Engineer: The target is the ribosomal processing cysteine protease Prp from Bacillales: MIKVIINRANDDGVVSFKVTGHANFADHGKDIVCSAVTAVTVGTVNAIDQLCKISAHKHCEAKSGYLFYSLPADVDEETKKKAQLLIEGMIVSLRSIELSYGKFITITEKNQEV

The starting binder is a nanobody: EVQLVESGGGLVQAGGSLRLSCAASGFTYSIYDMTWYRQAPGKEREWVAAINDYGGTDYADSVKGRFTISRDNSKNTVYLQMNSLKPEDTAVYYCNVDVRRTRRFADEYWGQGTQVTVSS

In silico complex, binder last:
Amino acid sequence: MIKVIINRANDDGVVSFKVTGHANFADHGKDIVCSAVTAVTVGTVNAIDQLCKISAHKHCEAKSGYLFYSLPADVDEETKKKAQLLIEGMIVSLRSIELSYGKFITITEKNQEV
Amino acid sequence: EVQLVESGGGLVQAGGSLRLSCAASGFTYSIYDMTWYRQAPGKEREWVAAINDYGGTDYADSVKGRFTISRDNSKNTVYLQMNSLKPEDTAVYYCNVDVRRTRRFADEYWGQGTQVTVSS
């Protein structure tokens, strides 16, 4: 089962997101969901890097079964809006996957710890 | 306010069975996601099994085919049926739940743990 955790600030802006869990390739439903989630999440990190000029290497940690992205706080408002839109688009895509494959993915949204 | 009570631990011989329960209380909204972890002395906490709001289940490779996670939403309780127990299953077992605070947001809670000891 893939777990996606979305951390939001008090103003509803996304602060970070984390993707954990590896599907064992023996389960075909997990293989499809793993590929779709990887494409959507890694694709969004790459879009933020190329379109918003926020370095993926500095703000993304990726390893087997684990992806963590944290949006830097020190970007100008226009860049922040663009990055937020890309991340919100990512979340919409992940929710669409959840509608079809809810047994293989869990998406949880949390407020930043105060 | 939210309280988790694990029960069903104990001493059992290898090859035996135990059923763990995790009962949740003190919340206004439904439990969204339930997970069992375990921690043996001197080791890091290990993920064991999970069940989500869609009824999807997943297991660590070390327990597949021996352990079964289930939930009873009417009792706000999650169960872990542990069969064919081995000495290496000896650990403190922890219940972890995500409880919805709103339609969208959930908060994470941990139980205090229940000891499982499997003798050879």
């Amino acid at each position: 089962m893939i777990k996606v955790i979305i951390n939001r600030a008090n103003d509803d802006g996304v602060v970070s997101f984390k993707v954990t869990g590896h599907a064992n390739f023996a389960d075909h439903g997990k293989d499809i969901v793993c590929s779709a989630v990887t494409a959507v999440t890694v694709g969004t990190v790459n879009a933020i890097d190329q379109l918003c000029k926020i370095s993926a290497h500095k703000h993304c940690e990726a390893k087997s079964g684990y992806l963590f992205y944290s949006l830097p706080a020190d970007v100008d408002e226009e860049t922040k809006k663009k990055a937020q839109l890309l991340i919100e688009g990512m979340i919409v895509s992940l929710r669409s996957i959840e509608l079809s494959y809810g047994k293989f993915i869990t998406i949880t949204e949390k407020n930043q710890e105060v | 306010e939210v309280q988790l009570v694990e029960s069903g631990g104990g001493l059992v011989q290898a090859g035996g069975s135990l059923r763990l329960s995790c009962a949740a209380s003190g919340f206004t909204y439904s439990i969204y996601d339930m997970t069992w972890y375990r921690q043996a002395p001197g080791k890091e906490r290990e993920w064991v099994a999970a069940i989500n709001d869609y009824g999807g289940t997943d297991y660590a490779d070390s327990v597949k085919g021996r352990f079964t996670i289930s939930r009873d939403n009417s009792k706000n309780t999650v169960y872990l049926q542990m069969n064919s127990l081995k000495p290496e299953d000896t650990a403190v077992y922890y219940c972890n739940v995500d409880v919805r605070r709103t339609r969208r947001f959930a908060d994470e809670y941990w139980g205090q743990g229940t000891q499982v000891t499997v003798s050879s």

Where does it sit?

Analyst: Mainly against the target's strand from I105 to N111, with K3, R8, M1 and E98 nearby. Both chains are numbered sequentially, without antibody numbering. All structures and outcomes here are computed, not measured.

Engineer: Take the start as the parent sequence, meaning the best so far. Does N52S in the binder improve binding?

Analyst: No, predicted binding is far worse. In CDR2, N52 rests against target M1 and hydrogen-bonds to T106 and the backbone of G102 and I105. Serine is probably too short to bridge them, and the variant has no reliable pose.

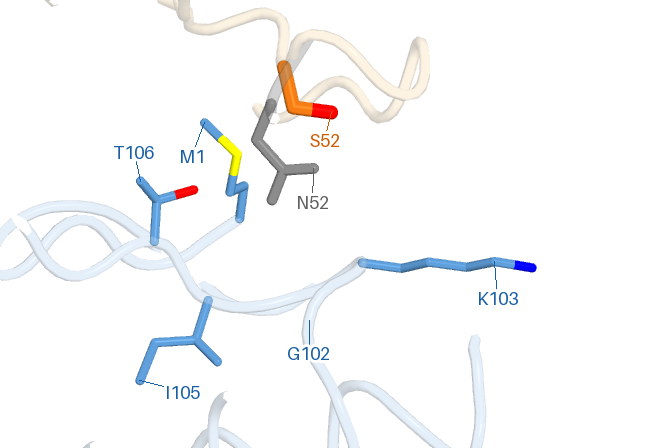
N52S near target M1, G102, I105 and T106, with the old side chain gray, the new one orange and target residues blue. In every panel, a dashed line is a polar contact in that particular model; the text goes by what most predictions agree on, which may be fewer bonds.

Engineer: Is F105L/A106N favourable or unfavourable?

Analyst: Strongly unfavourable in the prediction. In CDR3, F105 lies against target R8, E109, K110 and N111, while A106 pairs backbone to backbone with E109. No convincing complex forms, and either change could be responsible.

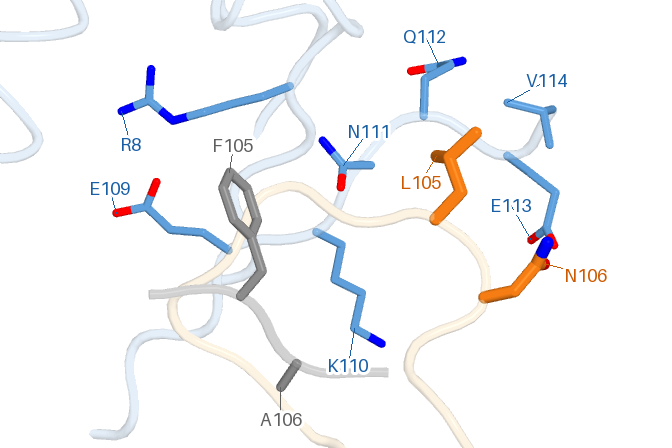
F105L/A106N overlaid on the parent pose, near target R8 and E109 to N111.

Engineer: How does Y32I/D58V/F105L alter recognition?

Analyst: Predicted recognition improves, making this the parent sequence. In CDR1, Y32 hydrogen-bonds to target E98 and the I107 backbone, whereas isoleucine only grazes T106 and T108. V58 in CDR2 still touches target M1 but gives up a hydrogen bond there and a salt bridge to K30. L105 keeps target E109 and K110. These losses don't explain the gain, but leucine's acceptability here casts suspicion on A106N earlier.

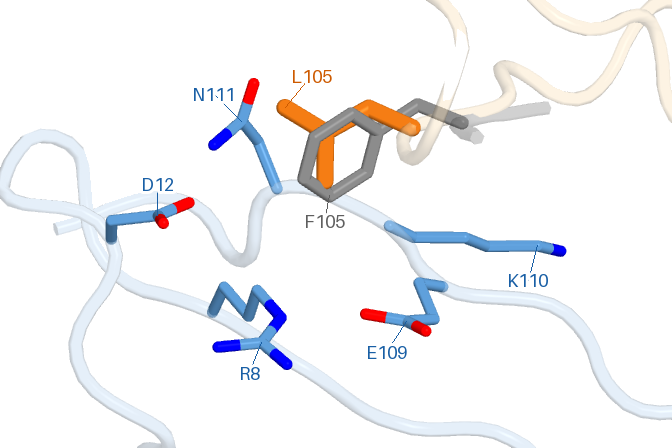
F105L beside target R8, E109, K110 and N111.

Engineer: Which way does affinity move with Y59F/R104Y/L105F?

Analyst: Downward, by prediction. Binder position 59 has no lasting contact either way, and F105 regains target R8 and N111. In CDR3, R104 forms salt bridges with target D12 and E109; tyrosine instead lies against R95 and E109, bonding to the latter's backbone. Losing the charge pairs may outweigh that, though the changes aren't separated.

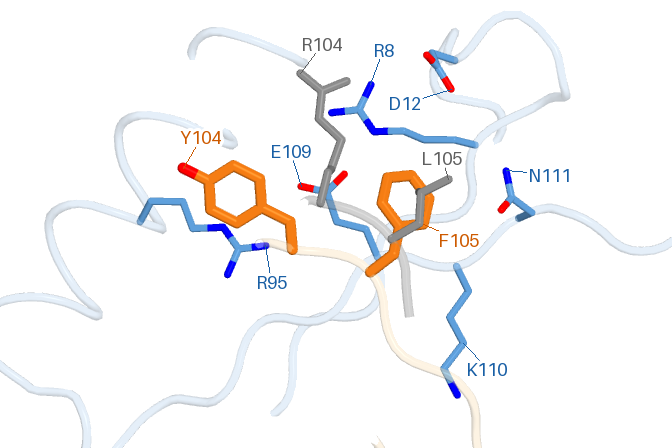
R104Y and L105F among target R8, D12, R95 and E109.

Engineer: Does A50V/Y54A/L105I improve binding?

Analyst: No, it is predicted to be much worse, with no dependable pose. Binder A50 only brushes target M1, but Y54 in CDR2 covers target E98, G102 and K103. Removing that ring is a plausible cause, although branching at 50 or 105 could also matter.

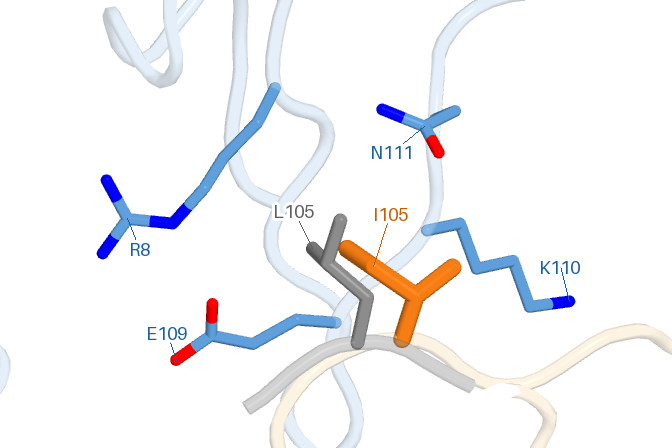
L105I beside target R8, E109, K110 and N111.

Engineer: How would you rate N52W?

Analyst: Highly unfavourable, as modelled, and the pose becomes uncertain. Tryptophan is bulky and cannot reproduce the amide's hydrogen bonds to target G102, I105 and T106. With serine also failing, the site seems to need asparagine's particular size and polarity.

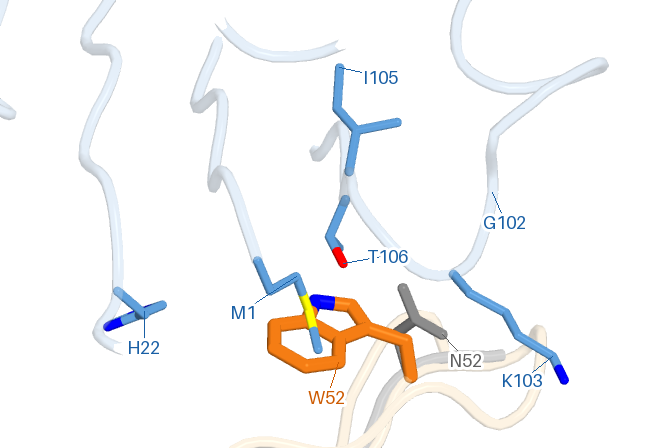
N52W overlaid on the parent pose, near target M1, G102, I105 and T106.

Engineer: What does R104H/A106K do to recognition?

Analyst: Predicted recognition worsens sharply, leaving no clear placement. Histidine lacks arginine's reach and steady charge toward target D12 and E109. Lysine puts a long, charged chain where the binder's backbone meets target E109. Either could hurt.

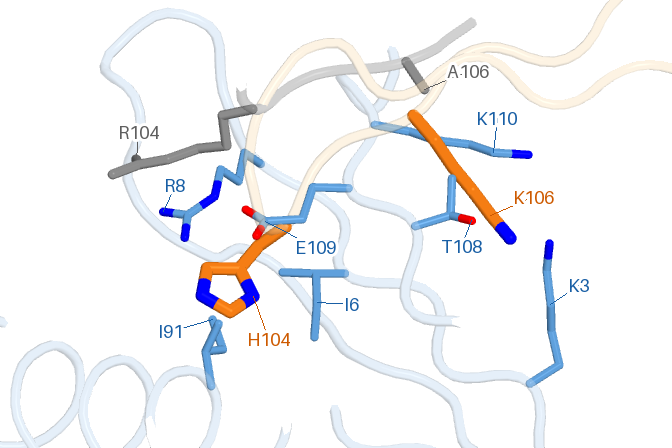
R104H/A106K overlaid on the parent pose, near target R8, T108, E109 and K110.

Engineer: Where does affinity go with R104L?

Analyst: Far downward in the prediction, with no settled pose. Leucine removes a positive charge near target R8, but also the salt bridges to D12 and E109. This single change suggests the attraction matters more than the repulsion.

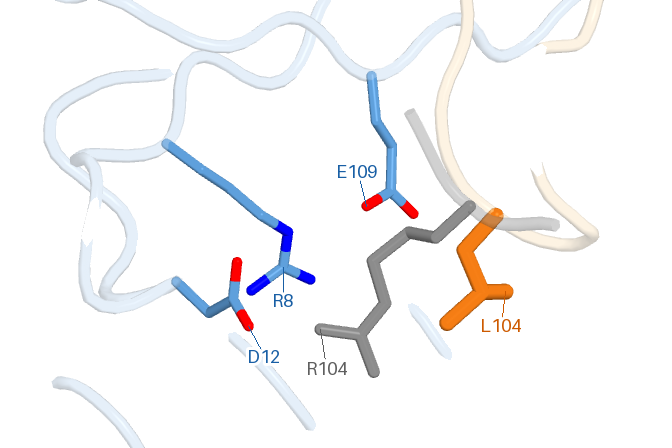
R104L beside target R8, D12 and E109.

Engineer: Does T57G help binding?

Analyst: No, computed binding is far worse and the pose is lost. T57 in CDR2 has no consistent contact with the target, so contacts don't explain this. Glycine may loosen the loop carrying binder N52 and Y54.

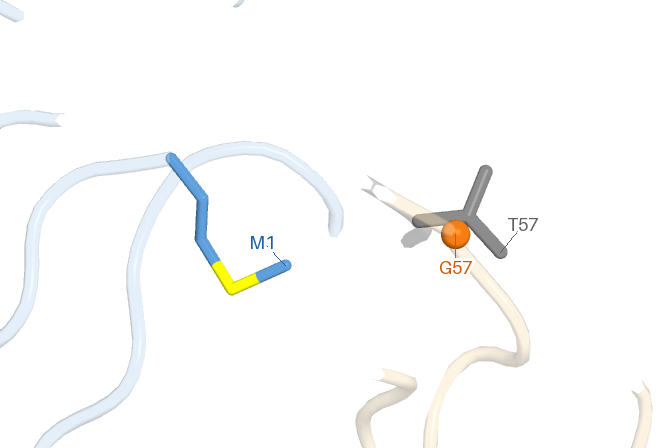
T57G overlaid on the parent pose, near target M1.

Engineer: Is G56R favourable?

Analyst: It is predicted to be very unfavourable, with no trustworthy complex. G56 in CDR2 lightly touches target M1 and K103. Arginine adds bulk and charge near that lysine, and the loop may also need glycine's backbone freedom.

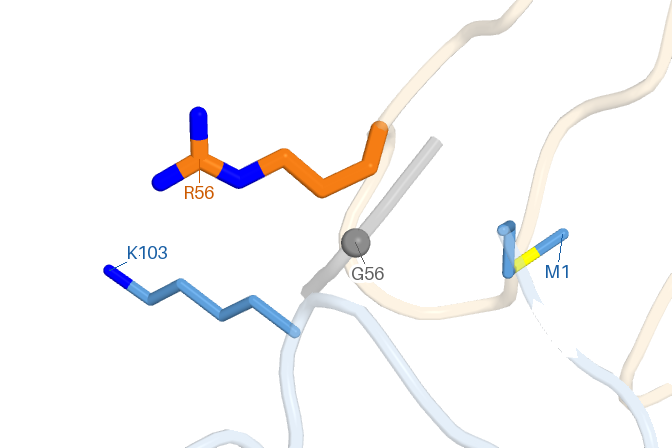
G56R beside target M1 and K103.

Engineer: How does D33Y/A106R affect recognition?

Analyst: Modelled recognition worsens greatly. D33 in CDR1 forms a salt bridge with target K3 and touches T106, while A106 sits against the target's strand. Both replacements are much larger and might crowd the interface, but without a credible pose neither can be singled out.

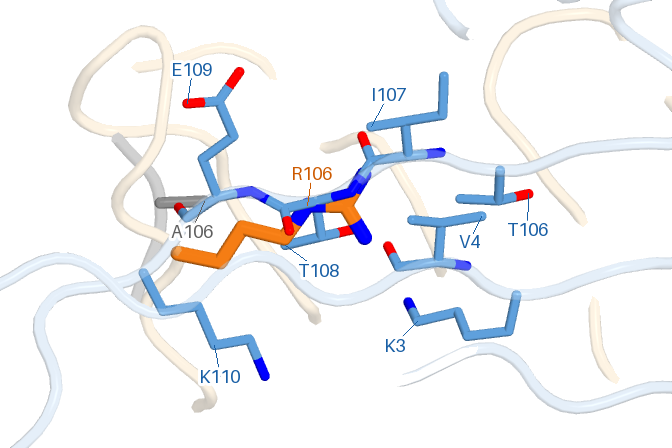
A106R overlaid on the parent pose, near target K3, T108, E109 and K110.

Engineer: Which direction does affinity take with L105S?

Analyst: Steeply downward, by prediction, and docking becomes unreliable. L105 rests against target E109 and K110, whose side chains have nonpolar stems. Small, polar serine probably covers too little of them.

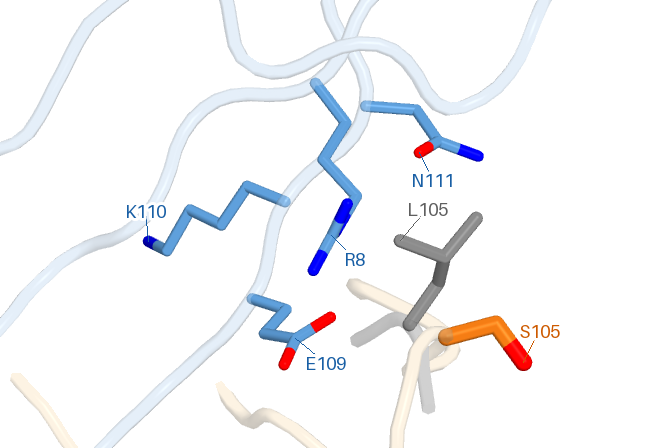
L105S beside target R8, E109, K110 and N111.

Engineer: Does D33Q/R104I improve binding?

Analyst: No, predicted binding is worse. Q33 trades the salt bridge with target K3 for a hydrogen bond to T106. I104 touches target E109 but makes no salt bridges. That fits the other losses at 104, though the contacts don't explain why this variant keeps a pose when R104L doesn't.

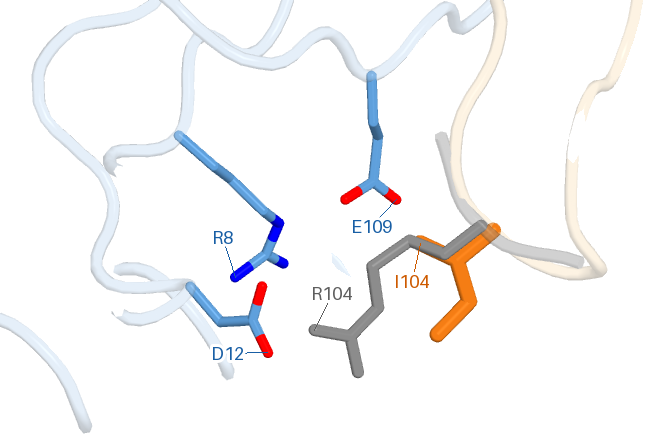
R104I beside target R8, D12 and E109.

Engineer: Is D33L favourable or unfavourable?

Analyst: Favourable in the prediction, and it becomes the parent sequence. Leucine gives up the salt bridge and nestles against target K3 and T106, while binder E108 gains a salt bridge to target K110. A medium nonpolar side chain apparently suits the lysine's stem and threonine's methyl group, and binder D98 still pairs with K3's charge.

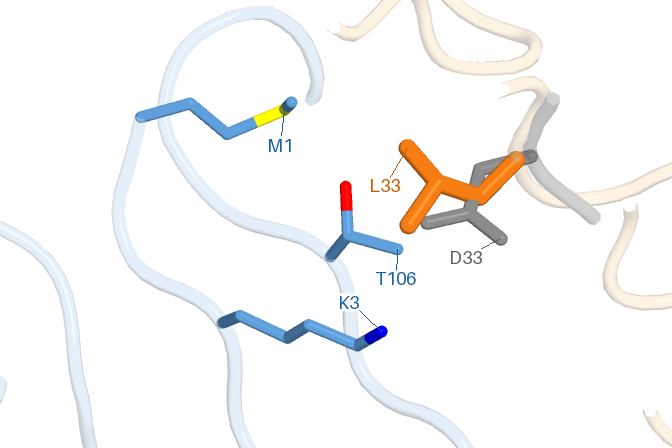
D33L beside target M1, K3 and T106.

Engineer: How does N52V/L105F alter recognition?

Analyst: Predicted recognition falls a long way, with no clear pose. Valine's side chain cannot hydrogen-bond to target G102, I105 or T106. Phenylalanine at binder position 105 docks in earlier designs, so N52V is the likelier cause.

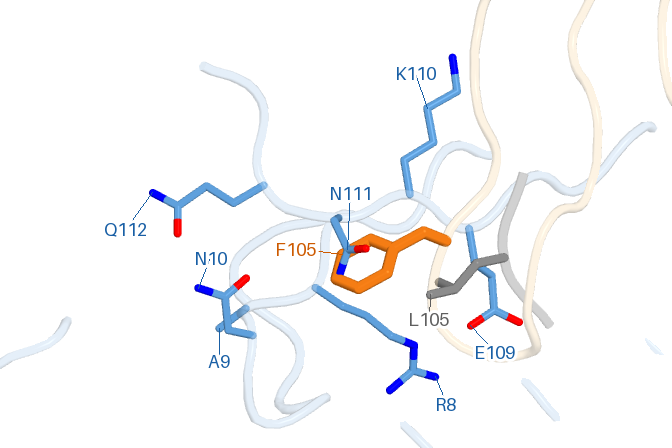
L105F overlaid on the parent pose, near target R8, E109, K110 and N111.

Engineer: Which way does affinity move with D98G/R104N/L105F?

Analyst: Far downward, as computed, with no reliable complex. D98 in CDR3 forms salt bridges with target K3 and K110 and touches T108, while R104 pairs with target E109. Removing both charges probably costs too much, though their shares are unknown.

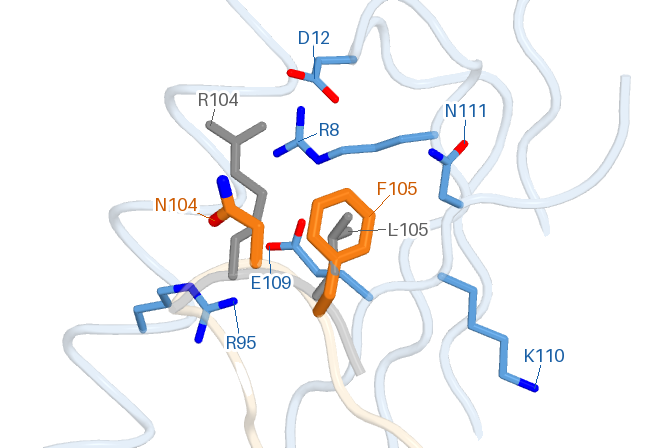
R104N and L105F among target R8, D12, E109 and K110.

Engineer: Does Y54F/G56S/A106G improve binding?

Analyst: No, it is predicted to be much worse, and placement is uncertain. The binder loses a hydroxyl near target E98, a glycine beside target K103, and a methyl where it pairs with target E109. Altered loop shape could be responsible, but no change is isolated.

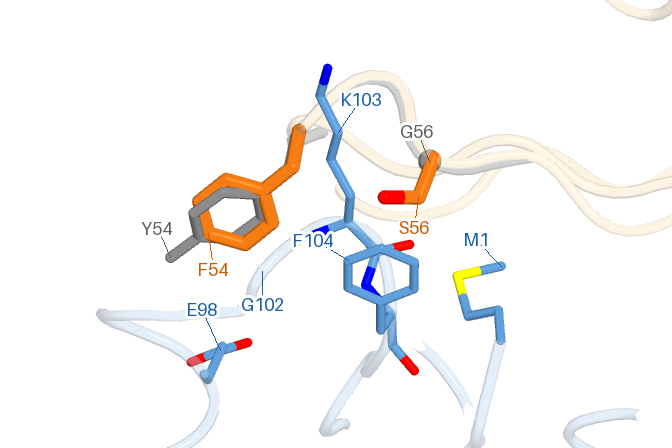
Y54F and G56S overlaid on the parent pose, near target M1, E98, G102 and K103.

Engineer: What is the verdict on V58D/A106S?

Analyst: Favourable by prediction, so it becomes the parent sequence. D58 restores the hydrogen bond to target M1's backbone, though not the salt bridge to K30. S106 keeps the backbone bond to target E109. The recovered bond may explain the gain, but serine could contribute too.

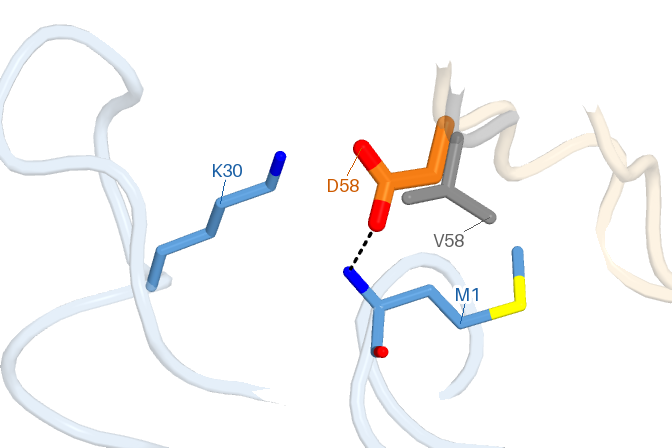
V58D beside target M1 and K30.

Engineer: Which design is best overall?

Analyst: That one, carrying Y32I/D33L/F105L/A106S relative to the start. Its predicted binding is far better, and its modelled interface is confident. The sequence is: EVQLVESGGGLVQAGGSLRLSCAASGFTYSIILMTWYRQAPGKEREWVAAINDYGGTDYADSVKGRFTISRDNSKNTVYLQMNSLKPEDTAVYYCNVDVRRTRRLSDEYWGQGTQVTVSS

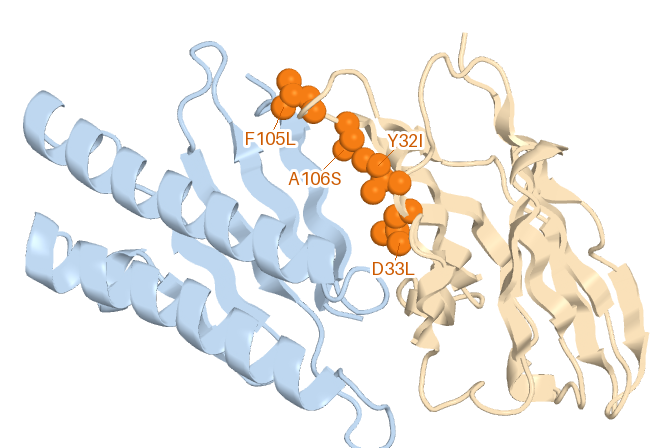
The final complex, with the target pale blue, the binder pale orange and side chains differing from the start as orange spheres.

Engineer: What does this target want from a binder?

Analyst: The predictions favor asparagine at binder position 52 for hydrogen bonds to target G102, I105 and T106, supported by binder Y54 and D58. They favor leucine at binder 33 against target K3 and T106, and a sizeable nonpolar side chain at binder 105 against target E109 and K110. Charges are best kept complementary: binder D98 toward the target's lysines, and binder R104 toward target D12 and E109.

Alanine or serine suits the backbone pairing at binder 106, although the alternatives appear only alongside other changes. The predictions argue against replacing binder N52 or R104, shrinking 105 to serine, or disturbing G56 and T57, which seem to matter despite hardly meeting the target.